Designing a nanobody against a TetR-type protein

The target was an HTH tetR-type domain-containing protein: MTAEPVPEPVPEPVPGPVPESRPEPGTVRPGGRTARVRAAVLRAAGDVLAEQGFAHLDLADVARRAEVGKTTVYRRWGSVTGLVADLLGDMAEQSLPRTETGSVLGDLRANAALVRRTLADPRQGALFRAVIAAAACDERTGEALRRFYEVRVAEWVPCVEQGVARGELPAGTDPGEVVRAVSAPLYYALLTSGAAPDSGAAERAAGAAVAAARAGVFVGGV

The starting nanobody, numbered sequentially along its chain, was: QVQLVESGGGLVQAGGSLRLSCAASGNIASSIIMGWYRQTPGSQRELVATIDSVGGTFAGNTNYVDSVKGRFTISGDNAKNTVYLQMSSLKPEDTAVYYCNLELLYYYKPKPENYWGQGTQVTVSS

A model of the two together, with the target as the first chain:
């Protein structure tokens, strides 16, 4: 599971001429209104979740923070749970792709490191904690969170499949179970302790999942 | 990370048509704005048309500068991550280098990332 809390914008040099003037901060560029409104609203929702938790998430407050009309927010998202579902969908789409290092251990260490960096970011860690807590009590939020994790697990499944093909893991290994085993202890630590998991926790999580996979723990009933 | 490749420019008689294509590759988020800008020598680059993609779908939210309304149509192909500018009833005033732009929007920061193509020349002769 990967969500990138801090972008690593290494902007590639823009090939060819760049407009001499660009809109100043706070100036709305012509066009793109639907996408800009969505981005602003989702950002505001994430901020509220991280700062105040799910119980305080309110469409009118989100509209005010995003500088978007309340009618627009109600029309497009309908409810707080609809807004959270769209946020989780967007988070899945913006997460970094898998790493291919040539070994299953290397790949899953990269996965664990990405998950750990996400949870260690103060905003994203608080956001995930708020959403997971809400998902325990709200069916629609639970479905959206489940779907987010399914997307992220599926992104990393090929790393395990390639590991099986390379002979690193037993035939019949359930790839989704291996990927879930990498992130599970990191999420558990987030929820049960006052501190985000450290890099050592990420290394141990990946190592444990691979060791168990090598031993056949995830060879599923076929 | 994102690369944009334009094609379809060329020389055309006034009243004619051209179709520009911009193929995007790389790590593209689900909330983007793609569009076309044009630039003549000695002028600033100006917006021509934009189209939004939300949830990976170009849903037809478009915007056009007044001078091209009714003559140019922007559209997108989600499967190919490609946008098109269909230019009809071309005028000599449409002569310019046309640039594709892609703007990535983020849920966790207000500053978007912008990517530009290399440009394609459109020349409309009288």
């Amino acid at each position: 599971m990967t969500a990138e809390p801090v972008p690593e914008p290494v902007p590639e040099p823009v090939p060819g001429p760049v407009p001499e003037s660009r809109p100043e901060p706070g100036t709305v560029r012509p066009g793109g209104r639907t996408a800009r409104v969505r981005a602003a609203v989702l950002r505001a929702a994430g901020d509220v979740l991280a700062e105040q938790g799910f119980a305080h998430l309110d469409l009118a407050d989100v509209a005010r923070r995003a500088e978007v009309g309340k009618t627009t927010v109600y029309r497009r998202w309908g409810s707080v749970t609809g807004l959270v579902a769209d946020l989780l969908g967007d988070m899945a789409e913006q997460s970094l792709p898998r790493t291919e290092t040539g070994s299953v251990l290397g790949d899953l260490r990269a996965n664990a490191a990405l998950v750990r960096r996400t949870l260690a970011d103060p905003r994203q860690g608080a956001l995930f904690r708020a959403v997971i807590a809400a998902a325990a009590c709200d069916e629609r939020t639970g479905e959206a969170l489940r779907r987010f994790y399914e997307v992220r697990v599926a992104e990393w499944v090929p790393c395990v499949e390639q590991g099986v093909a390379r002979g690193e893991l037993p035939a019949g290994t359930d790839p989704g179970e291996v990927v879930r085993a990498v992130s599970a202890p990191l999420y558990y630590a987030l929820l049960t302790s006052g501190a985000a998991p450290d890099s050592g926790a990420a290394e141990r999580a990946a190592g444990a999942a691979v060791a168990a996979a090598r031993a056949g723990v995830f060879v599923g009933g076929v | 990370q994102v690369q944009l490749v334009e094609s379809g420019g060329g020389l055309v008689q006034a009243g004619g048509s051209l179709r520009l294509s911009c193929a995007a590759s790389g790590n593209i988020a689900s909330s983007i704005i793609m569009g076309w800008y044009r630039q003549t020598p000695g002028s600033q680059r100006e917006l021509v048309a934009t189209i939004d993609s939300v949830g990976g779908t170009f849903a037809g939210n478009t915007n056009y500068v007044d001078s091209v309304k009714g003559r140019f149509t922007i559209s997108g192909d989600n499967a190919k991550n490609t946008v098109y500018l269909q230019m009809s009833s071309l005028k000599p005033e449409d002569t310019a280098v046309y640039y594709c732009n892609l703007e990535l929007l983020y849920y966790y920061k207000p500053k978007p990332e912008n990517y530009w193509g290399q440009g394609t020349q459109v020349t409309v002769s009288s």

All structures and binding effects here were predicted from computer models, not measured.

The first candidate combined D52E in the binder's CDR2 loop with Y108F in CDR3. D52 had hydrogen bonded to the backbone of target G32, T34 and A35, while Y108 had rested against target P7. The pair ranked lower than the start, which remained the incumbent. No reliable bound pose emerged, so the contacts could not show which change was responsible.

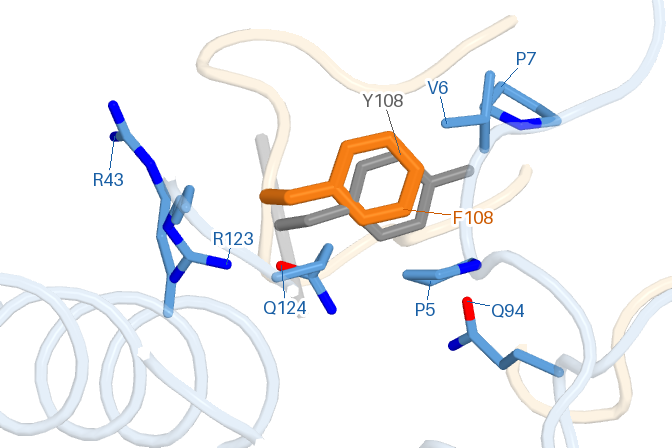
Y108F near target P7 and R43, with the old side chain in gray, the new one in orange and target residues in blue. These views use one predicted model apiece and draw its polar contacts as dashes; the text follows the consensus of the predictions, so the two can differ.

Next came G55Y in CDR2, where the glycine had only grazed target R38. This candidate ranked higher and became the incumbent. In a shifted pose, the tyrosine lay against R38 and D86, both on target helices, and hydrogen bonded to D86. Its ring probably covered surface that glycine had left bare, while its hydroxyl suited the acidic partner.

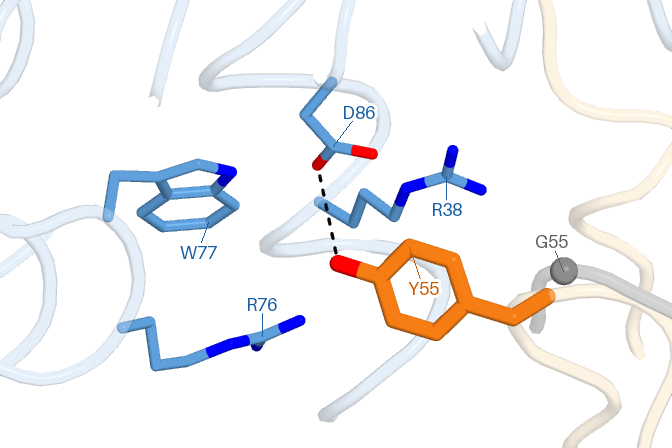
G55Y with target R38, R76, W77 and D86.

The third candidate paired Y55R with Y108W, replacing the tyrosine on target R38 and D86 and a CDR3 tyrosine that now only brushed target R43, Q94, R123 and Q124. It ranked far lower and could not be placed with confidence. An arginine at 55 may have been repelled by R38, though the bulky tryptophan could also have contributed.

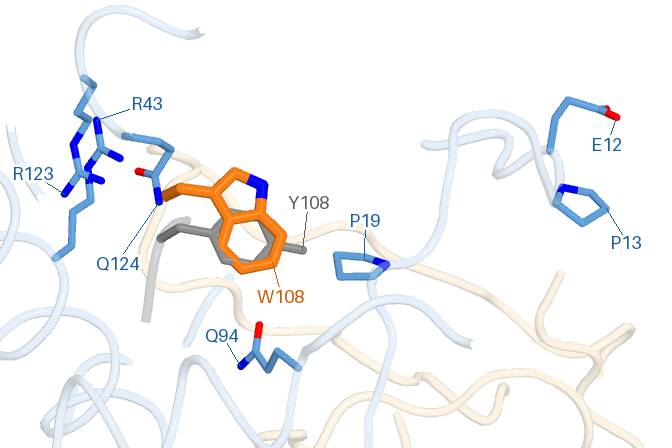
Y108W with target R43, Q94, R123 and Q124.

S30R in CDR1 was then tried with Y55H. S30 had hydrogen bonded to target R38 and D90 and touched E93, while Y55 had engaged target R38 and D86. Together the changes were expected to reduce affinity sharply, and the pose was uncertain. Extra positive charge near R38 and a shorter reach toward D86 were both plausible causes.

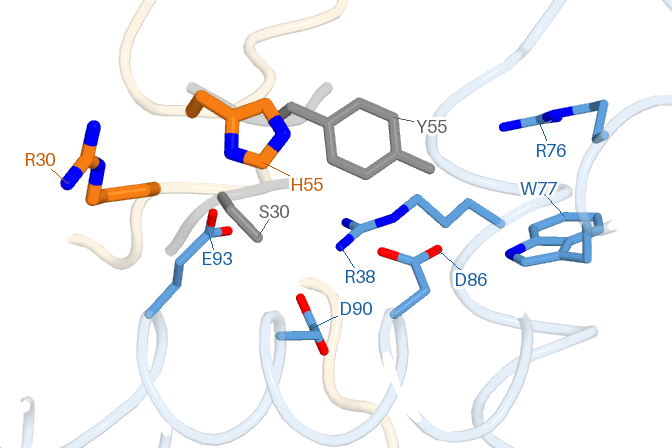
S30R and Y55H with target R38, D86, D90 and E93.

D52L replaced the CDR2 aspartate that hydrogen bonded to the target backbone from G32 through A35. The candidate fell far below the incumbent, with no dependable pose. That stretch of the target runs into the start of a helix, where exposed backbone NH groups welcome a carboxylate. Leucine is similar in size but cannot accept those hydrogen bonds, which likely explained the drop.

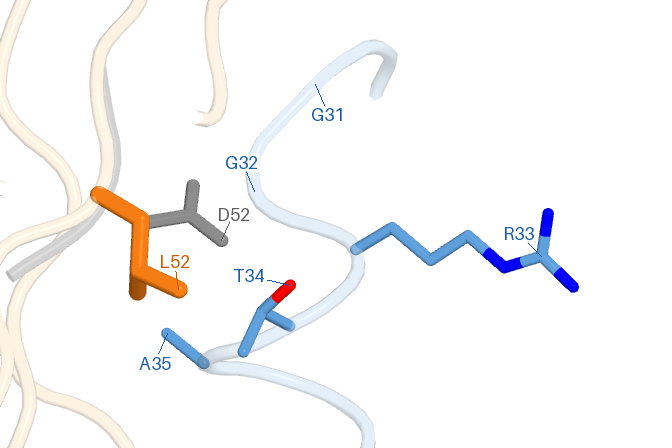
D52L laid onto the earlier design's pose, beside target G31 through A35.

In CDR1, S31N changed a serine that had hydrogen bonded to target R38. It was expected to enhance affinity and was carried forward. The asparagine sat against target A35 and hydrogen bonded to its backbone, while binder S30 lost its bond to R38. A backbone partner may have offered a steadier hold than a flexible arginine side chain.

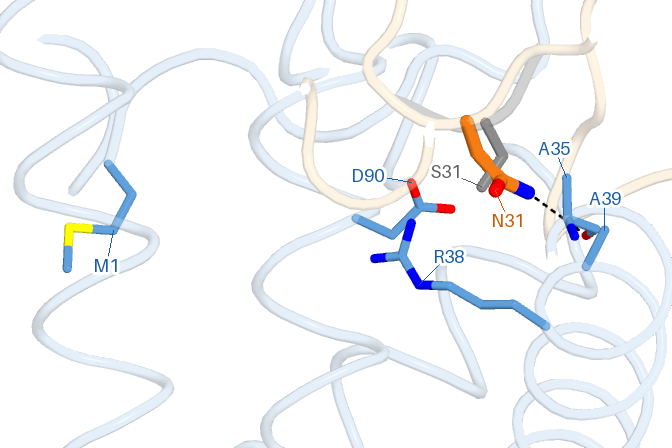
S31N with target A35, R38, A39 and D90.

The next candidate carried I33Y and Y55Q. I33 in CDR1 had nestled against target G32, A35 and R36, and Y55 had still lain on target R38 and D86. It ranked far lower, without a trustworthy pose. Tyrosine may have been too large at 33, and glutamine lacked the ring at 55, but the effects could not be separated.

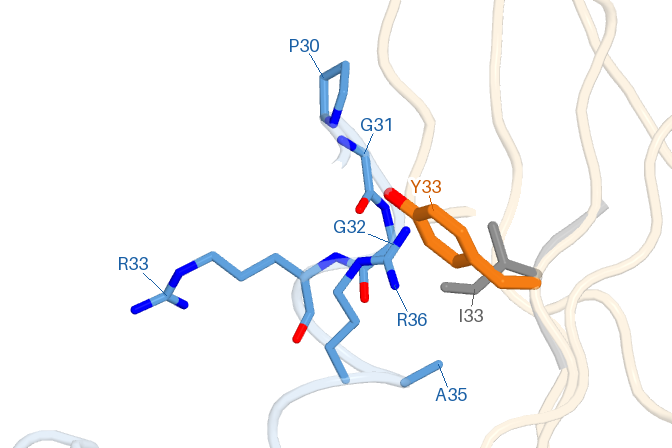
I33Y laid onto the earlier design's pose, near target G32, A35 and R36.

N27H and A29T both altered CDR1, where N27 had touched target P97 and A29 had scarcely reached target Q94. The pair ranked higher, and both changes joined the incumbent. H27 lay against target L96 as well as P97, and T29 settled onto Q94. The pose moved, costing hydrogen bonds from binder S30 to target E93 and from binder Y37 and N101 to target R29. Fuller packing by one or both larger side chains apparently outweighed those losses.

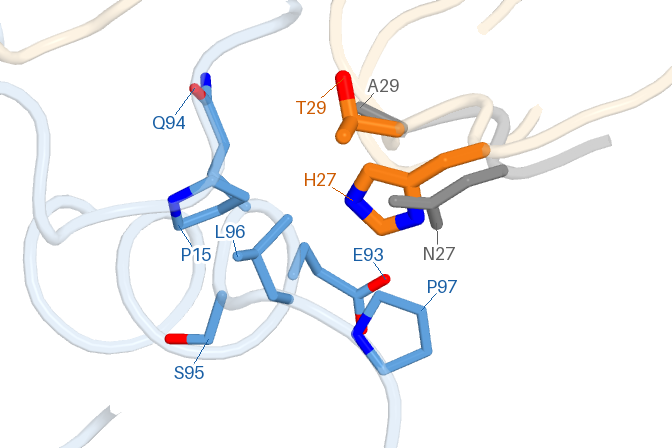
N27H and A29T beside target E93 through P97.

Y107T shortened a CDR3 residue that had contacted target L42, L87, M91 and Q94, hydrogen bonding to Q124 and, through its own backbone, to R123. The candidate ranked about level with the incumbent, so Y107 stayed. As the binder shifted, threonine kept the L42 contact and hydrogen bonded to target D90, and binder N31 gained a bond to target R38. New polar contacts may have made up for the lost aromatic packing.

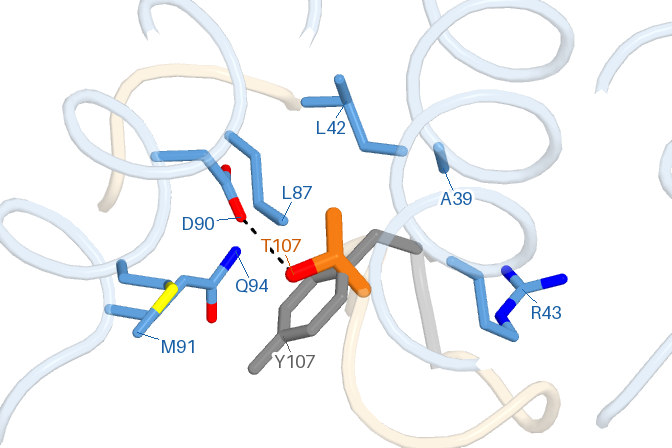
Y107T with target L42, L87, D90 and M91.

D52E was next combined with Y55G, altering the aspartate on the backbone of target G32, T34 and A35 and the tyrosine on target R38 and D86. This combination was expected to reduce affinity. In an altered pose, E52 still bonded to the backbone of T34 and A35 and added the T34 side chain, but G55 hardly reached R38. Since G55Y alone had helped earlier, undoing it was the likelier cause.

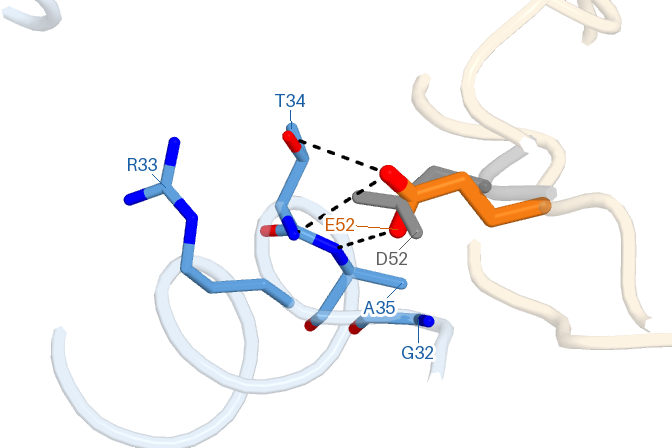
D52E with target G32, R33, T34 and A35.

K109H changed a CDR3 lysine whose backbone had hydrogen bonded to target R43. It ranked far lower. The histidine made no lasting contact, and as the binder moved, its Y107 lost target Q94 and R123 and its H27 lost target L96. Histidine has the same backbone as lysine, so the cause was probably indirect, perhaps a different loop shape.

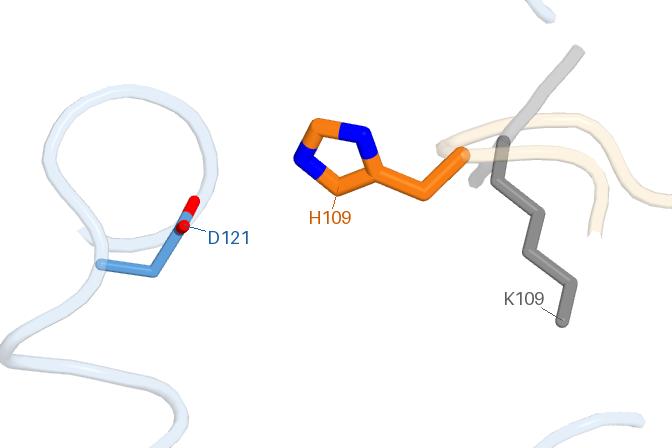
K109H near target D121, with the old binder laid onto the new pose.

Also in CDR3, L105T replaced a leucine that had leaned on target A35 and R36 while its backbone bonded to target Q94. Predicted affinity dropped steeply. Threonine kept the backbone bond but touched target A39 instead, and the shifted binder lost contacts with target P30, G32 and L96. A short, polar side chain probably could not fill leucine's place against the helix.

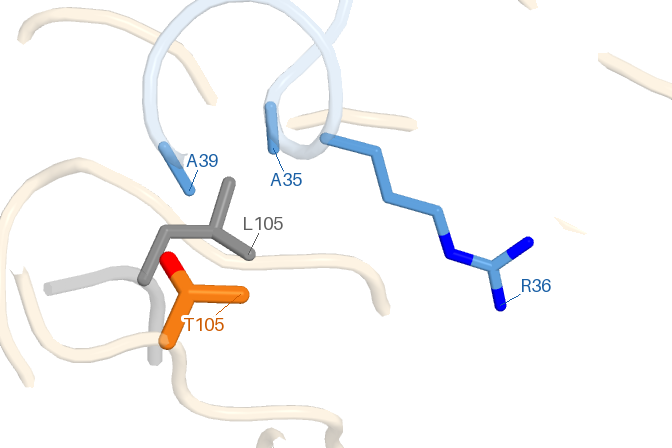
L105T with target A35, R36 and A39.

L105G removed that same side chain from target A35 and R36 altogether. This too ranked far lower, and no convincing pose was found. Both results suggested that the position needed nonpolar bulk, though glycine may also have loosened the loop.

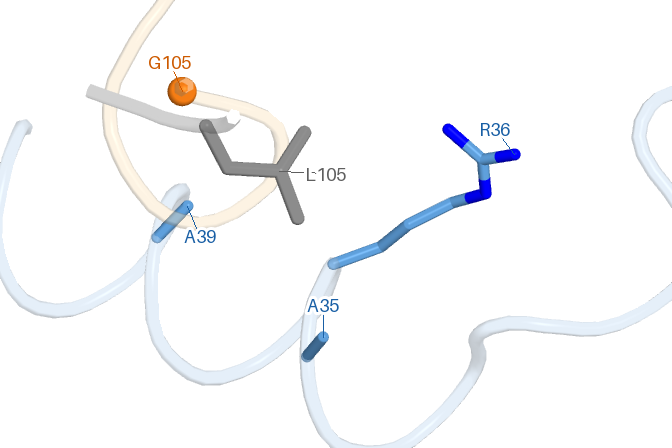
L105G laid onto the earlier design's pose, beside target A35, R36 and A39.

Another candidate joined I32M in CDR1 with N114G in CDR3. I32 had made only glancing contact with target A35, and N114 by now had no stable partner on the target. The result ranked far below the incumbent. Neither new residue held onto the target, yet the pose changed and contacts with target P30, E93 and L96 were lost. Contacts at the changed positions did not explain this; either original residue may have helped support its loop.

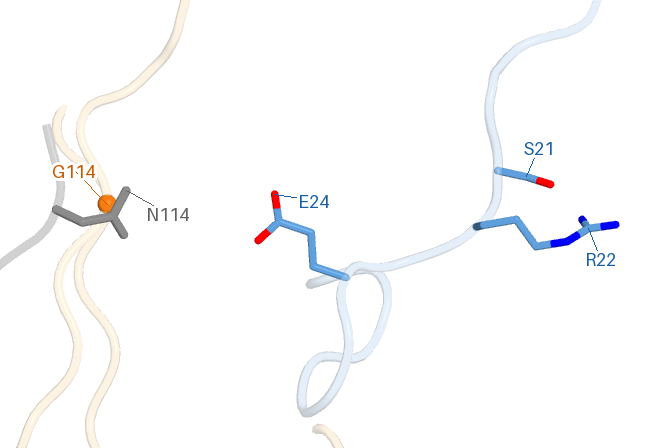
N114G with target S21, R22 and E24.

V54T and N114R changed a CDR2 valine lying on target T34 and A35, along with the same unengaged asparagine. The candidate ranked lower. T54 kept the valine's contacts and added target R38, R114 found no steady partner, and binder H27 slipped off target P97. These small differences gave no clear explanation.

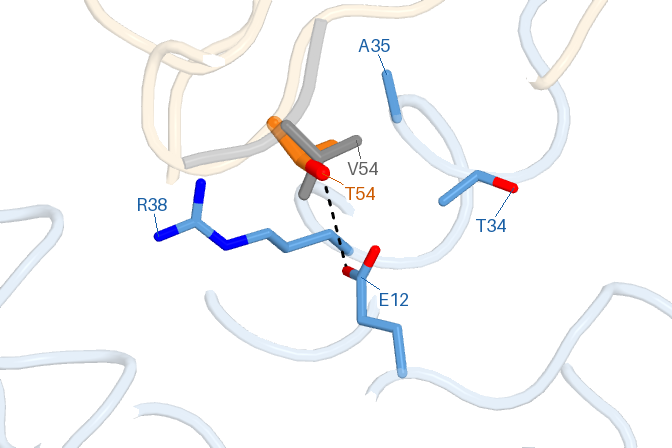
V54T with target T34, A35 and R38.

D52E was then paired with G56R, both in CDR2. D52 had still held the backbone of target G32, T34 and A35, whereas G56 had made no consistent contact. The pair was expected to enhance affinity and became the incumbent. E52 hydrogen bonded to the backbone of target R33, T34 and A35 and to the T34 side chain, and R56 formed a salt bridge with target E93. With the pose adjusted, binder H27 bonded to the E93 backbone and binder S30 regained target R38. The salt bridge was a plausible source of the gain, but neither change was tested alone.

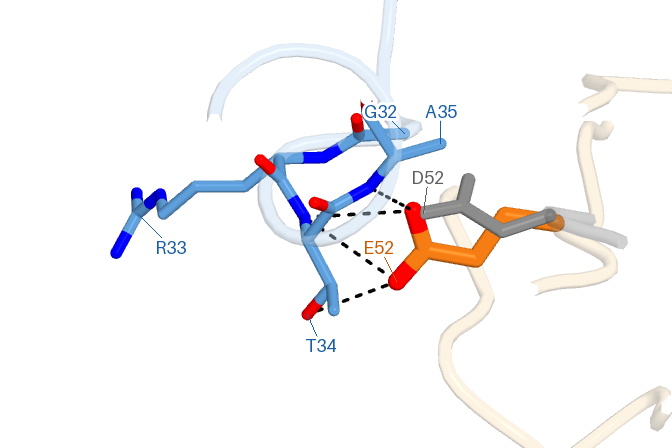
D52E beside target G32 through A35.

That candidate was the best overall. Carrying N27H, A29T, S31N, D52E, G55Y and G56R, it ranked far higher than the start and had a confidently predicted interface.

Its sequence was: QVQLVESGGGLVQAGGSLRLSCAASGHITSNIIMGWYRQTPGSQRELVATIESVYRTFAGNTNYVDSVKGRFTISGDNAKNTVYLQMSSLKPEDTAVYYCNLELLYYYKPKPENYWGQGTQVTVSS

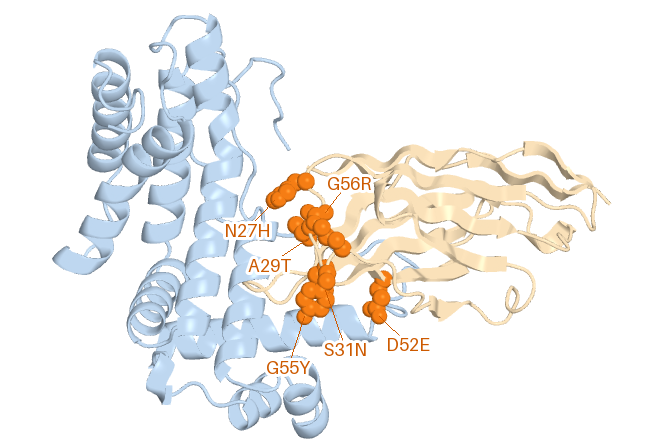
The whole final complex, with the target in pale blue, the binder in pale orange and side chains that differ from the start as orange spheres.

The predictions favored a binder that gripped the target helix beginning at R33. That meant an acidic side chain at binder position 52 to meet the exposed backbone, asparagine at 31 to bond to target A35, and leucine at 105 against the helix, with binder I33 alongside. Around this core, they favored tyrosine at 55 spanning target R38 and D86, and histidine at 27 together with threonine at 29 along target E93 to P97. Arginine at 56, facing target E93, was favored in company with glutamate at 52. Position 107 accepted either an aromatic ring or a small hydrogen bonding threonine.

The predictions argued against leucine at 52, a small residue at 105 and histidine at 109. Less certainly, because the changes came in pairs, they disfavored replacing Y55, enlarging I33, placing positive charge near target R38, or altering binder I32 and N114, even though those two hardly met the target.